# Mutating a minibinder against ribosomal protein uL18

The binder covers a surface made largely of strands and loops, rich in arginine and lysine, on the large ribosomal subunit protein uL18 from Candidatus Wolfebacteria. Every structure and every effect on binding described here is predicted by computer, and none is measured.

Target sequence: MSKILNKKRDSRKKRVRAKIFGTAQKPRVSVFKSNRNVLIQVIDDDTQKTIISVSKKNIEKSSPKKEEIFEKIGESLAAGLKSKKIGQAVLDRGQYKYHGSIKKIAEAMRKSGIRV

Starting binder, a 93-residue minibinder: QEYDFDELQEPNPDIYYYDEEKGLDVRLRFSRNGLVSVLFAKDDDTIINIMASKDEDGKLFVRVLVDGEEVSATQVADYDAALALIKALFAAQ

Predicted complex (target, then binder):
Amino acid sequence: MSKILNKKRDSRKKRVRAKIFGTAQKPRVSVFKSNRNVLIQVIDDDTQKTIISVSKKNIEKSSPKKEEIFEKIGESLAAGLKSKKIGQAVLDRGQYKYHGSIKKIAEAMRKSGIRV
Amino acid sequence: QEYDFDELQEPNPDIYYYDEEKGLDVRLRFSRNGLVSVLFAKDDDTIINIMASKDEDGKLFVRVLVDGEEVSATQVADYDAALALIKALFAAQ
Repeated sequence: MSKILNKKRDSRKKRVRAKIFGTAQKPRVSVFKSNRNVLIQVIDDDTQKTIISVSKKNIEKSSPKKEEIFEKIGESLAAGLKSKKIGQAVLDRGQYKYHGSIKKIAEAMRKSGIRV
Repeated sequence: QEYDFDELQEPNPDIYYYDEEKGLDVRLRFSRNGLVSVLFAKDDDTIINIMASKDEDGKLFVRVLVDGEEVSATQVADYDAALALIKALFAAQ
């Protein structure tokens, strides 16, 4: 694997997560969390296109039950990917640990047939 | 400042930092064309994405999305103009 040239951006104050790159056939699942919301973007980094965007807040509005909200987010992402004939993605957890909401989203995508 | 919006970078999908002046966790996305997205949450809730993208005719826009849904689009001539507008829109936050 080629090594990406490291710029002088290594700072103890800011930690840039190891680079994960999405393509049209295996897009990047990017997670942004706030205290009350989550936005998931599925990104083709080659073309700079966001293929799918799902927020917790919008899923909550369209769901009569609040239970399993992160599972519903994962199901929505998987449905969108399937409709575009994309069967796999790479998870970019960014600065977040793989547990809680991120784990639930990823597992729901897997249960819905997406290789993550 | 550790991240300069004007500096060109190798394609790095996302860069995270905390903007102490605004009190915001910010995600930047860079492409070969420079900065293409500034994403943050207002009031720990509403997620704003100020981004540059081309339409199907190749025209370049700076778009503002709220919780993943586009609320405005402003055509710009090039990525230098896109950067200037992204910076102005974020500064107004």

Each variant is made from the incumbent, the best design so far, and compared with it.

## A loop and the first strand

Is the target predicted to be bound less tightly after S31T?

Result: No, more tightly, and Thr31 is carried forward. The binder's loop residue Ser31 rests against target Gln48, whereas threonine only grazes Gln48 and Lys19. The pose shifts: binder Arg29 gains a salt bridge to target Asp45, binder Asn49 gains a hydrogen bond to target Gln41, and binder Asp14 loses one to target Ser30. The benefit may come from this repositioning more than from the added methyl group.

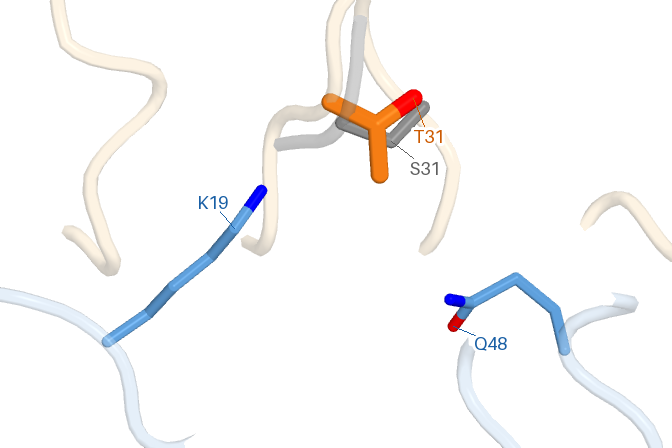
S31T beside target Lys19 and Gln48, with the old binder laid onto the new pose, the old side chain gray, the new one orange and target residues blue. Dashes in these pictures mark polar contacts in a single prediction; the description keeps to bonds found in a majority of the models.

Up, down or flat: how does P13T with F40W affect predicted binding?

Result: Up, and both mutations join the incumbent. In the binder's first strand, Pro13 lies against target Val16, while Thr13 brushes Val16 and Arg17. Binder residue 40 hardly reaches target Phe32 before or after. The pose shifts again, and binder Asp4 and Glu10 form salt bridges to target Lys13 and Arg17. Threonine generally suits a strand better than proline, but neither mutation can be credited alone.

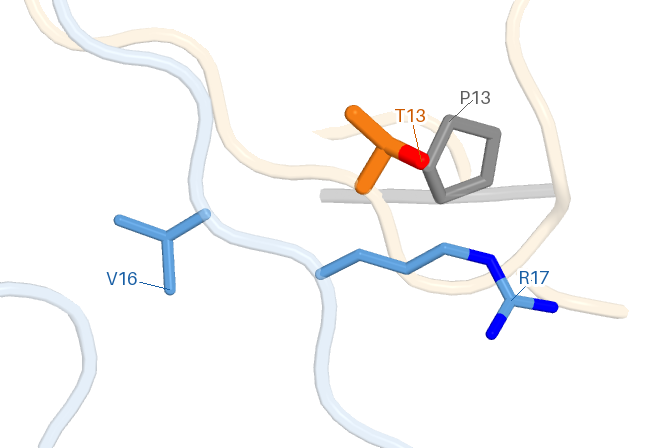
P13T with target Val16 and Arg17.

## The central strands

With R29L and D43E, is modelled binding tightened or loosened?

Result: Loosened, by the look of it, so the incumbent stays. Binder Arg29, in the second strand, lies against the like-charged target Arg28 but forms a salt bridge to target Asp92. Leucine cannot make that bridge and only skims target Arg28 and Gln48. The backbone hydrogen bond from binder loop residue 43 to target Arg36 also goes, and neighboring Asp44 loses its hold on target Ser34, Asn35 and Arg36. Either disruption could outweigh the new hydrogen bonds nearby.

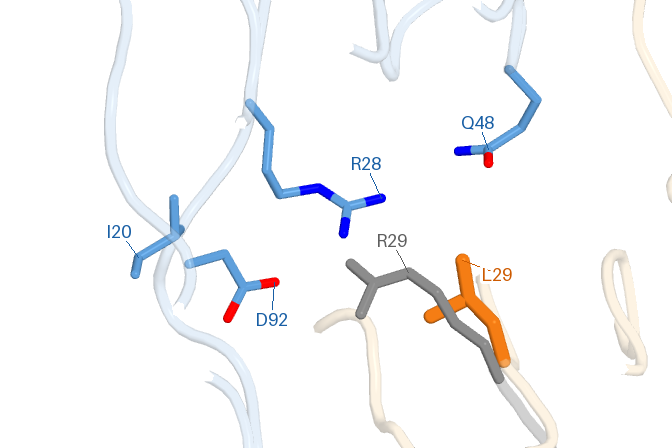
R29L among target Ile20, Arg28, Gln48 and Asp92.

Is L39T predicted to improve on the incumbent?

Result: No, it is roughly equal and is not kept. In the binder's third strand, threonine sits against target Phe32 as leucine does, so a smaller side chain seems sufficient. Elsewhere, binder Tyr18 and Glu20 lose their bonds to target Arg12 without evident cost.

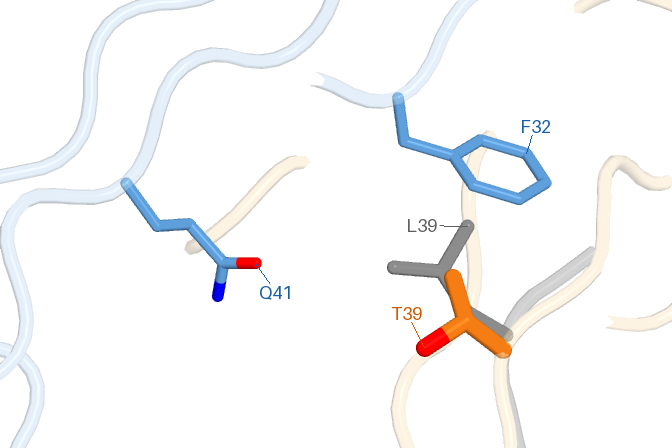
L39T near target Phe32 and Gln41.

Which better describes the D14F and D25T variant in the model: a stronger binder than the incumbent, or a weaker one?

Result: A much weaker one, and it is dropped. Phe14 keeps the binder's backbone hydrogen bond to target Val16, adds contact with target Ala18 and removes a negative charge near target Asp92. Binder Thr25 meets target Phe32 more fully than aspartate does. These apparent gains do not explain the outcome, but losses elsewhere might: binder Ile15 leaves target Arg15, binder Glu20 leaves target Arg12, and binder Lys54 no longer pairs with the backbone of target Thr47.

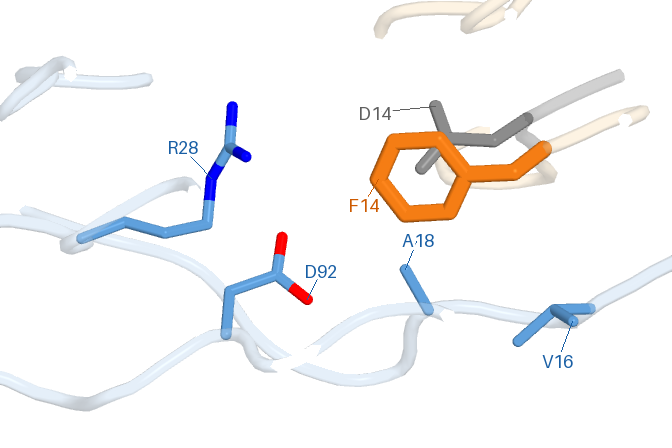
D14F with target Val16, Ala18, Arg28 and Asp92.

## The fourth strand and the surrounding contacts

In predicted binding, is E56D an improvement or a regression?

Result: Neither; it performs on par, and Glu56 stays. This binder loop glutamate scarcely meets target Lys49, while the shorter aspartate forms a salt bridge with it. Water competes for exposed charges, which may be why the new pair adds nothing noticeable.

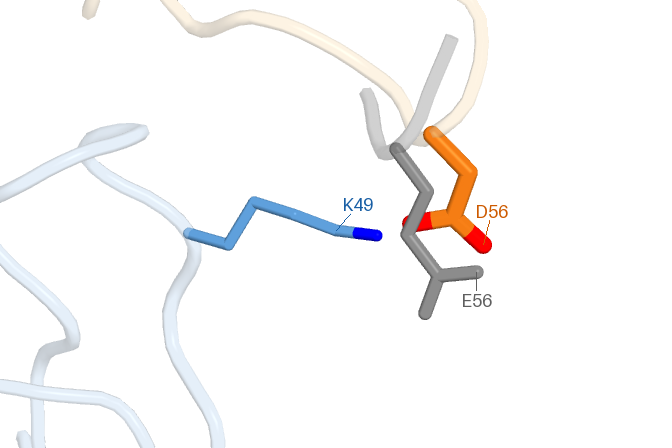
E56D beside target Lys49.

Is the target expected to be bound less tightly after E10D and E20Q?

Result: No, about equally tightly, and the incumbent stands. Binder residue 10 trades its salt bridge to target Arg17 for one to Arg15. Binder Gln20 gives up glutamate's bridge to target Arg12, instead leaning on target Arg9 and Asp10 and hydrogen bonding to the latter's backbone. These loops appear able to swap one polar partner for another.

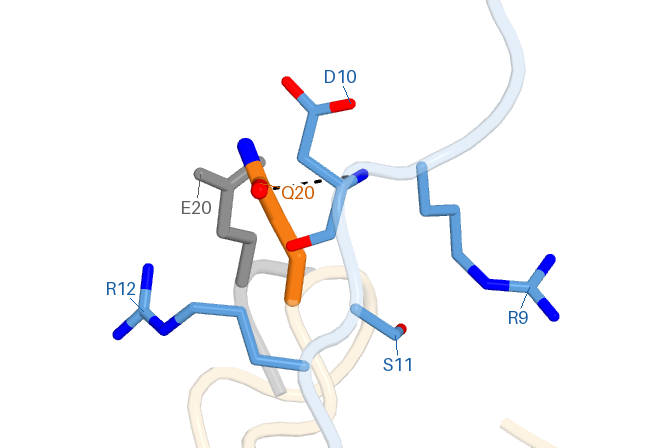
E20Q with target Arg9, Asp10, Ser11 and Arg12.

Does computed binding go up, go down or stay flat with M51L and G68H?

Result: Down, sharply, and neither is kept. Met51, in the binder's fourth strand, lies against target Gln48, a contact the branched leucine fails to maintain. Binder His68 touches target Ser53 and hydrogen bonds to Asn58, but lacks the backbone hydrogen bond that Gly68 makes to Ser53. Backbone bonds to target Val31 and Thr47 also disappear. Methionine's reach, glycine's flexibility or both may matter.

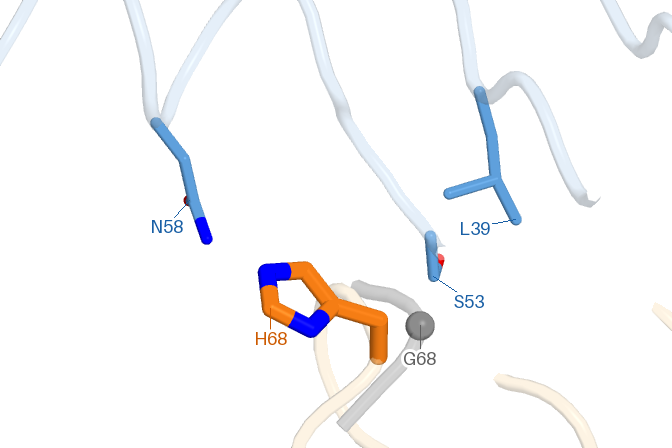
G68H near target Leu39, Ser53 and Asn58.

Do I47Y and S53R tighten or loosen predicted binding?

Result: They loosen it greatly, by the look of it, and are discarded. Binder Ile47 nestles among target Phe32, Asn37, Val38 and Leu39. Tyrosine keeps much of this contact and hydrogen bonds to target Ser34 and the Val38 backbone, but binder Asp44 and Thr46 lose bonds to target Arg36 and Lys57. Binder Arg53 retains serine's contact with target Gln48 and also brings positive charge against Lys49. A poorer fit at 47 or repulsion at 53 could be responsible.

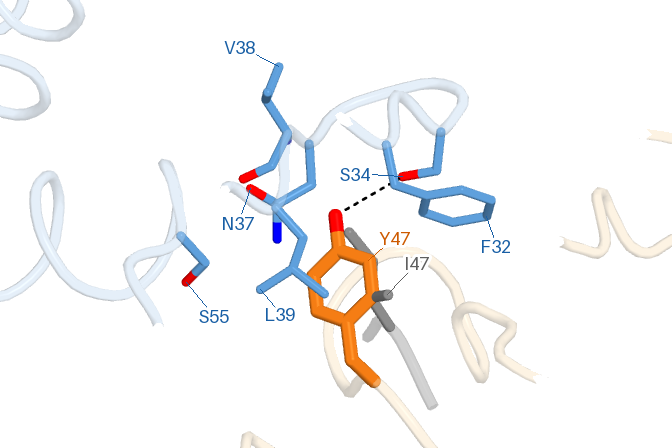
I47Y among target Phe32, Ser34, Asn37, Val38, Leu39 and Ser55.

Does the model rate D14P with I47L as an improvement on the incumbent?

Result: No, a large step backward, and the incumbent is unchanged. Binder Leu47 touches the same target residues as isoleucine, and binder Pro14 retains the backbone bond to target Val16. Despite some new polar contacts, binder Asn12 and Tyr18 lose backbone bonds to target Ala18 and Arg12. Proline may distort the first strand, or leucine may fit less well. Every variant changing Asp14 or Ile47 fares much worse in prediction, though each carries a second mutation.

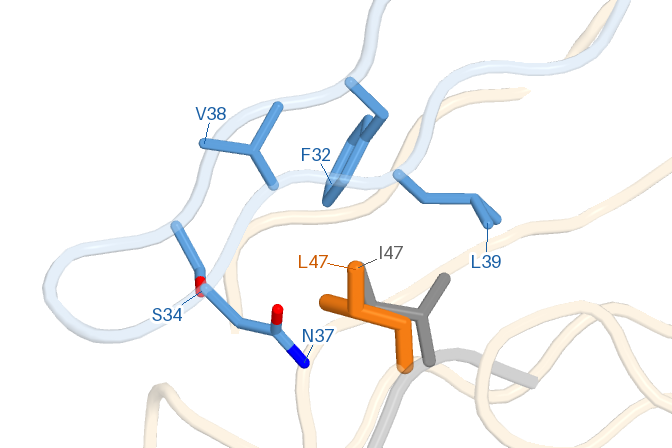
I47L with target Phe32, Ser34, Asn37, Val38 and Leu39.

## The amino-terminal region and the turn into the fourth strand

Is D4E modelled as a stronger binder than the incumbent, or a weaker one?

Result: Neither; it is about equivalent, so Asp4 remains. The binder's salt bridge to target Lys13 disappears, and glutamate finds no lasting partner. That bridge seems dispensable.

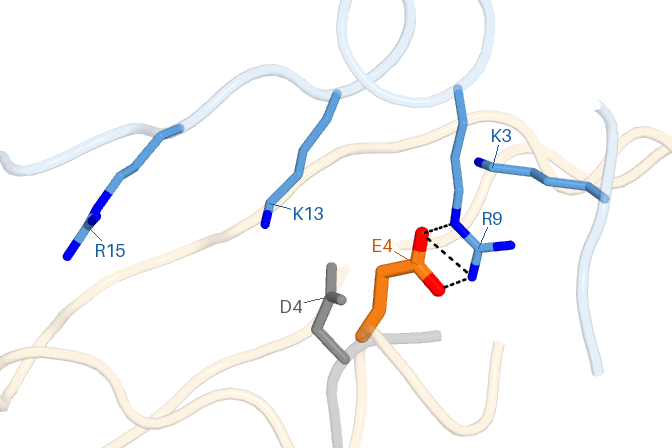
D4E near target Lys3, Arg9, Lys13 and Arg15.

For computed binding, is I15W with D45N an improvement or a regression?

Result: Neither; it is on par and is set aside. Binder Trp15 keeps isoleucine's contact with target Arg15 but not with Lys13, and several nearby contacts lapse. Binder Asn45, like aspartate, rests on target Arg36 and makes a backbone hydrogen bond to Asn37. Neither interaction needs a negative charge, which may explain the tolerance.

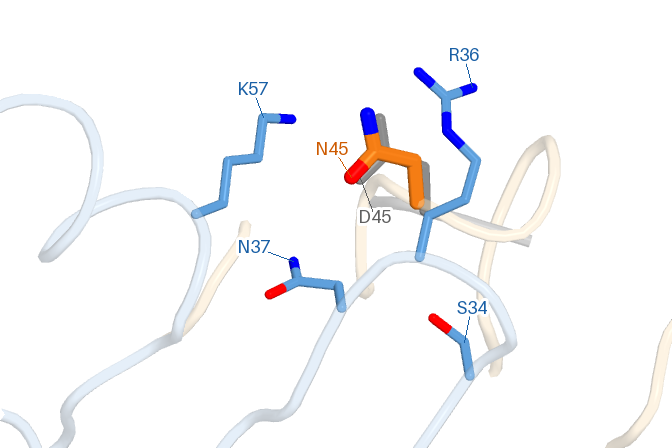
D45N with target Ser34, Arg36, Asn37 and Lys57.

Does D44E leave the target less tightly bound in the model?

Result: No, about equally tightly, and Asp44 is retained. Glutamate preserves this binder loop's backbone bonds to target Ser34 and Arg36 and adds a hydrogen bond to Asn35, while distant contacts with target Lys13 fade. The backbone seems to matter more here than side-chain length.

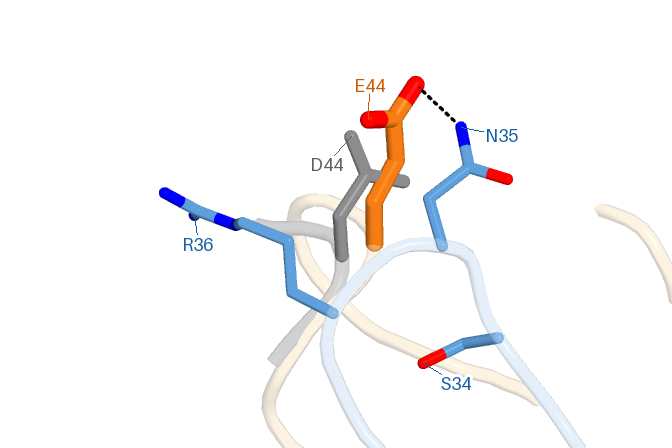
D44E beside target Ser34, Asn35 and Arg36.

Up, down or flat: what do Q1E and Q9Y do to expected binding?

Result: Flat, so neither is adopted. Binder Gln1 and Gln9 only brush target Arg12 and Arg15, respectively, and their replacements make no stable contact. Added negative charge apparently gains little without a partner.

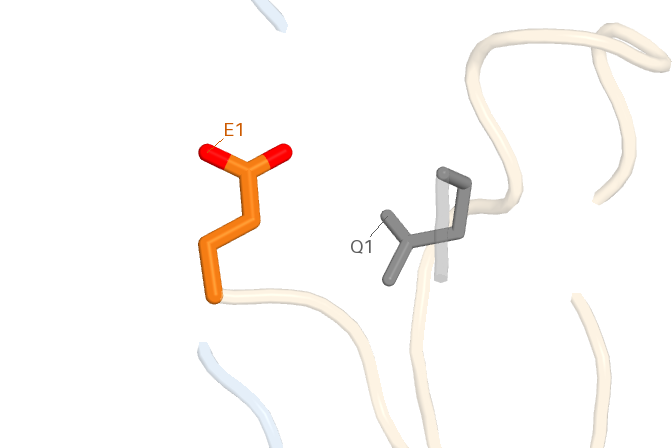
Q1E with the old binder laid onto the new pose and no target residue close enough to be drawn.

With P11G, is predicted binding tightened or loosened?

Result: Seemingly neither, and Pro11 stays. Glycine loses this binder loop's light touch on target Arg17, and neighboring contacts with target Lys13 and Arg17 lapse too. Proline's rigidity appears unnecessary here.

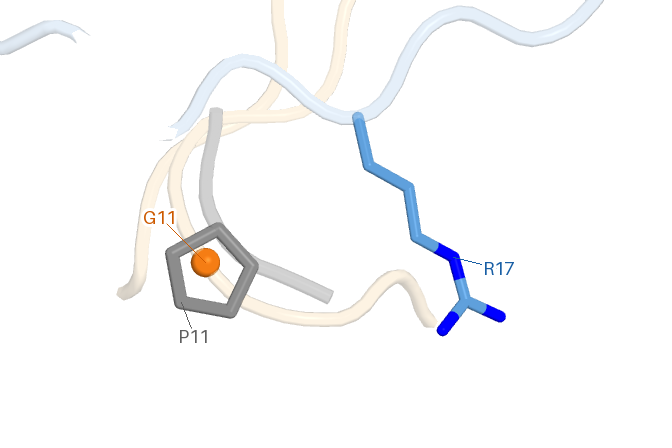
P11G near target Arg17.

## The flanks of the site

Is D19P with D67P expected to improve on the incumbent?

Result: No, it is a step backward and is not kept. Binder Pro19 gains contact with target Arg9, where aspartate has no regular partner. Binder Pro67 lies against target Leu39 and Ser55, but sacrifices aspartate's hydrogen bond to Asn37 and salt bridge to Lys57. Binder Arg27 also loses its bond to target Ser30. The new packing may not repay these polar losses, and either proline could strain the backbone.

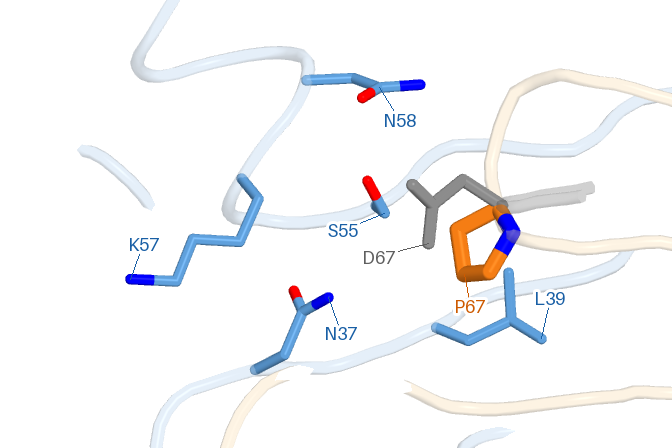
D67P among target Asn37, Leu39, Ser55, Lys57 and Asn58.

Is the E2Q and K54R variant predicted to be a stronger or a weaker binder than the incumbent?

Result: A stronger one, and both mutations are carried forward. Binder residue 2 has no persistent target contact either way, and Arg54, in the fourth strand, keeps lysine's backbone bond to target Thr47. Elsewhere, binder Glu7 gains a salt bridge to target Lys13, while binder Asn12 loses its backbone bond to target Ala18. The contacts offer no clear explanation.

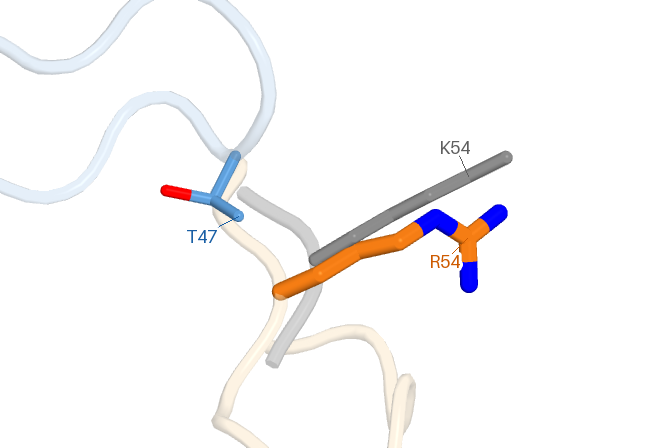
K54R beside target Thr47.

## What this target wants from a binder

The best design combines E2Q, P13T, S31T, F40W and K54R. It is predicted to bind far better than the starting design, with a confidently modelled interface.

Final sequence: QQYDFDELQEPNTDIYYYDEEKGLDVRLRFTRNGLVSVLWAKDDDTIINIMASRDEDGKLFVRVLVDGEEVSATQVADYDAALALIKALFAAQ

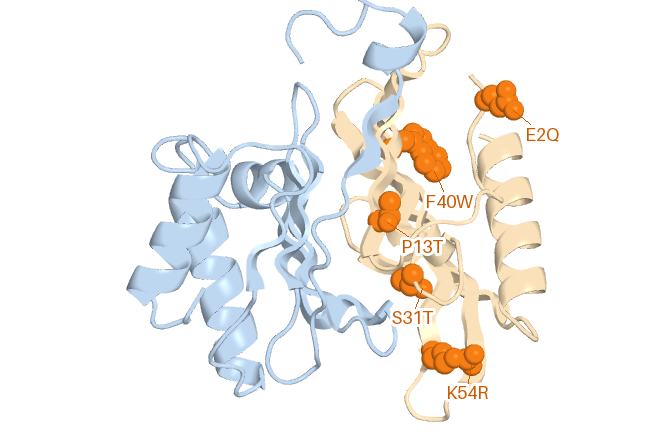
The whole final complex, with the target pale blue, the binder pale orange and side chains that differ from the start as orange spheres.

The predictions favor a binder that pairs backbone to backbone with the target. Binder Asp14, Tyr16 and Tyr18 run along target Val16, Lys14 and Arg12, while binder residues 44 and 54 meet target Arg36 and Thr47. Threonine is favored at binder position 31, the only gain traced to a single mutation.

Among side chains, the predictions favor keeping the binder's aliphatic Ile47 against the target's Phe32 and Leu39 patch, Met51 against target Gln48, and the small Gly68 beside target Ser53. They also favor binder Arg29 opposite target Asp92, binder Asp67 opposite target Lys57, and Asp14 despite its like-charged neighbor. These preferences come from paired mutations, so individual contributions remain uncertain.

Binder positions 4, 11, 39, 44 and 56 tolerate the substitutions tried, and a single exposed salt bridge can come or go with little predicted effect. The changes to avoid are those in the variants that fare worse: aromatic rings at binder positions 14, 47 or 68, prolines at 14, 19 or 67, and leucines at 29, 47 or 51. Extra contact at the mutated residue is no assurance of better predicted binding, especially when backbone bonds elsewhere give way.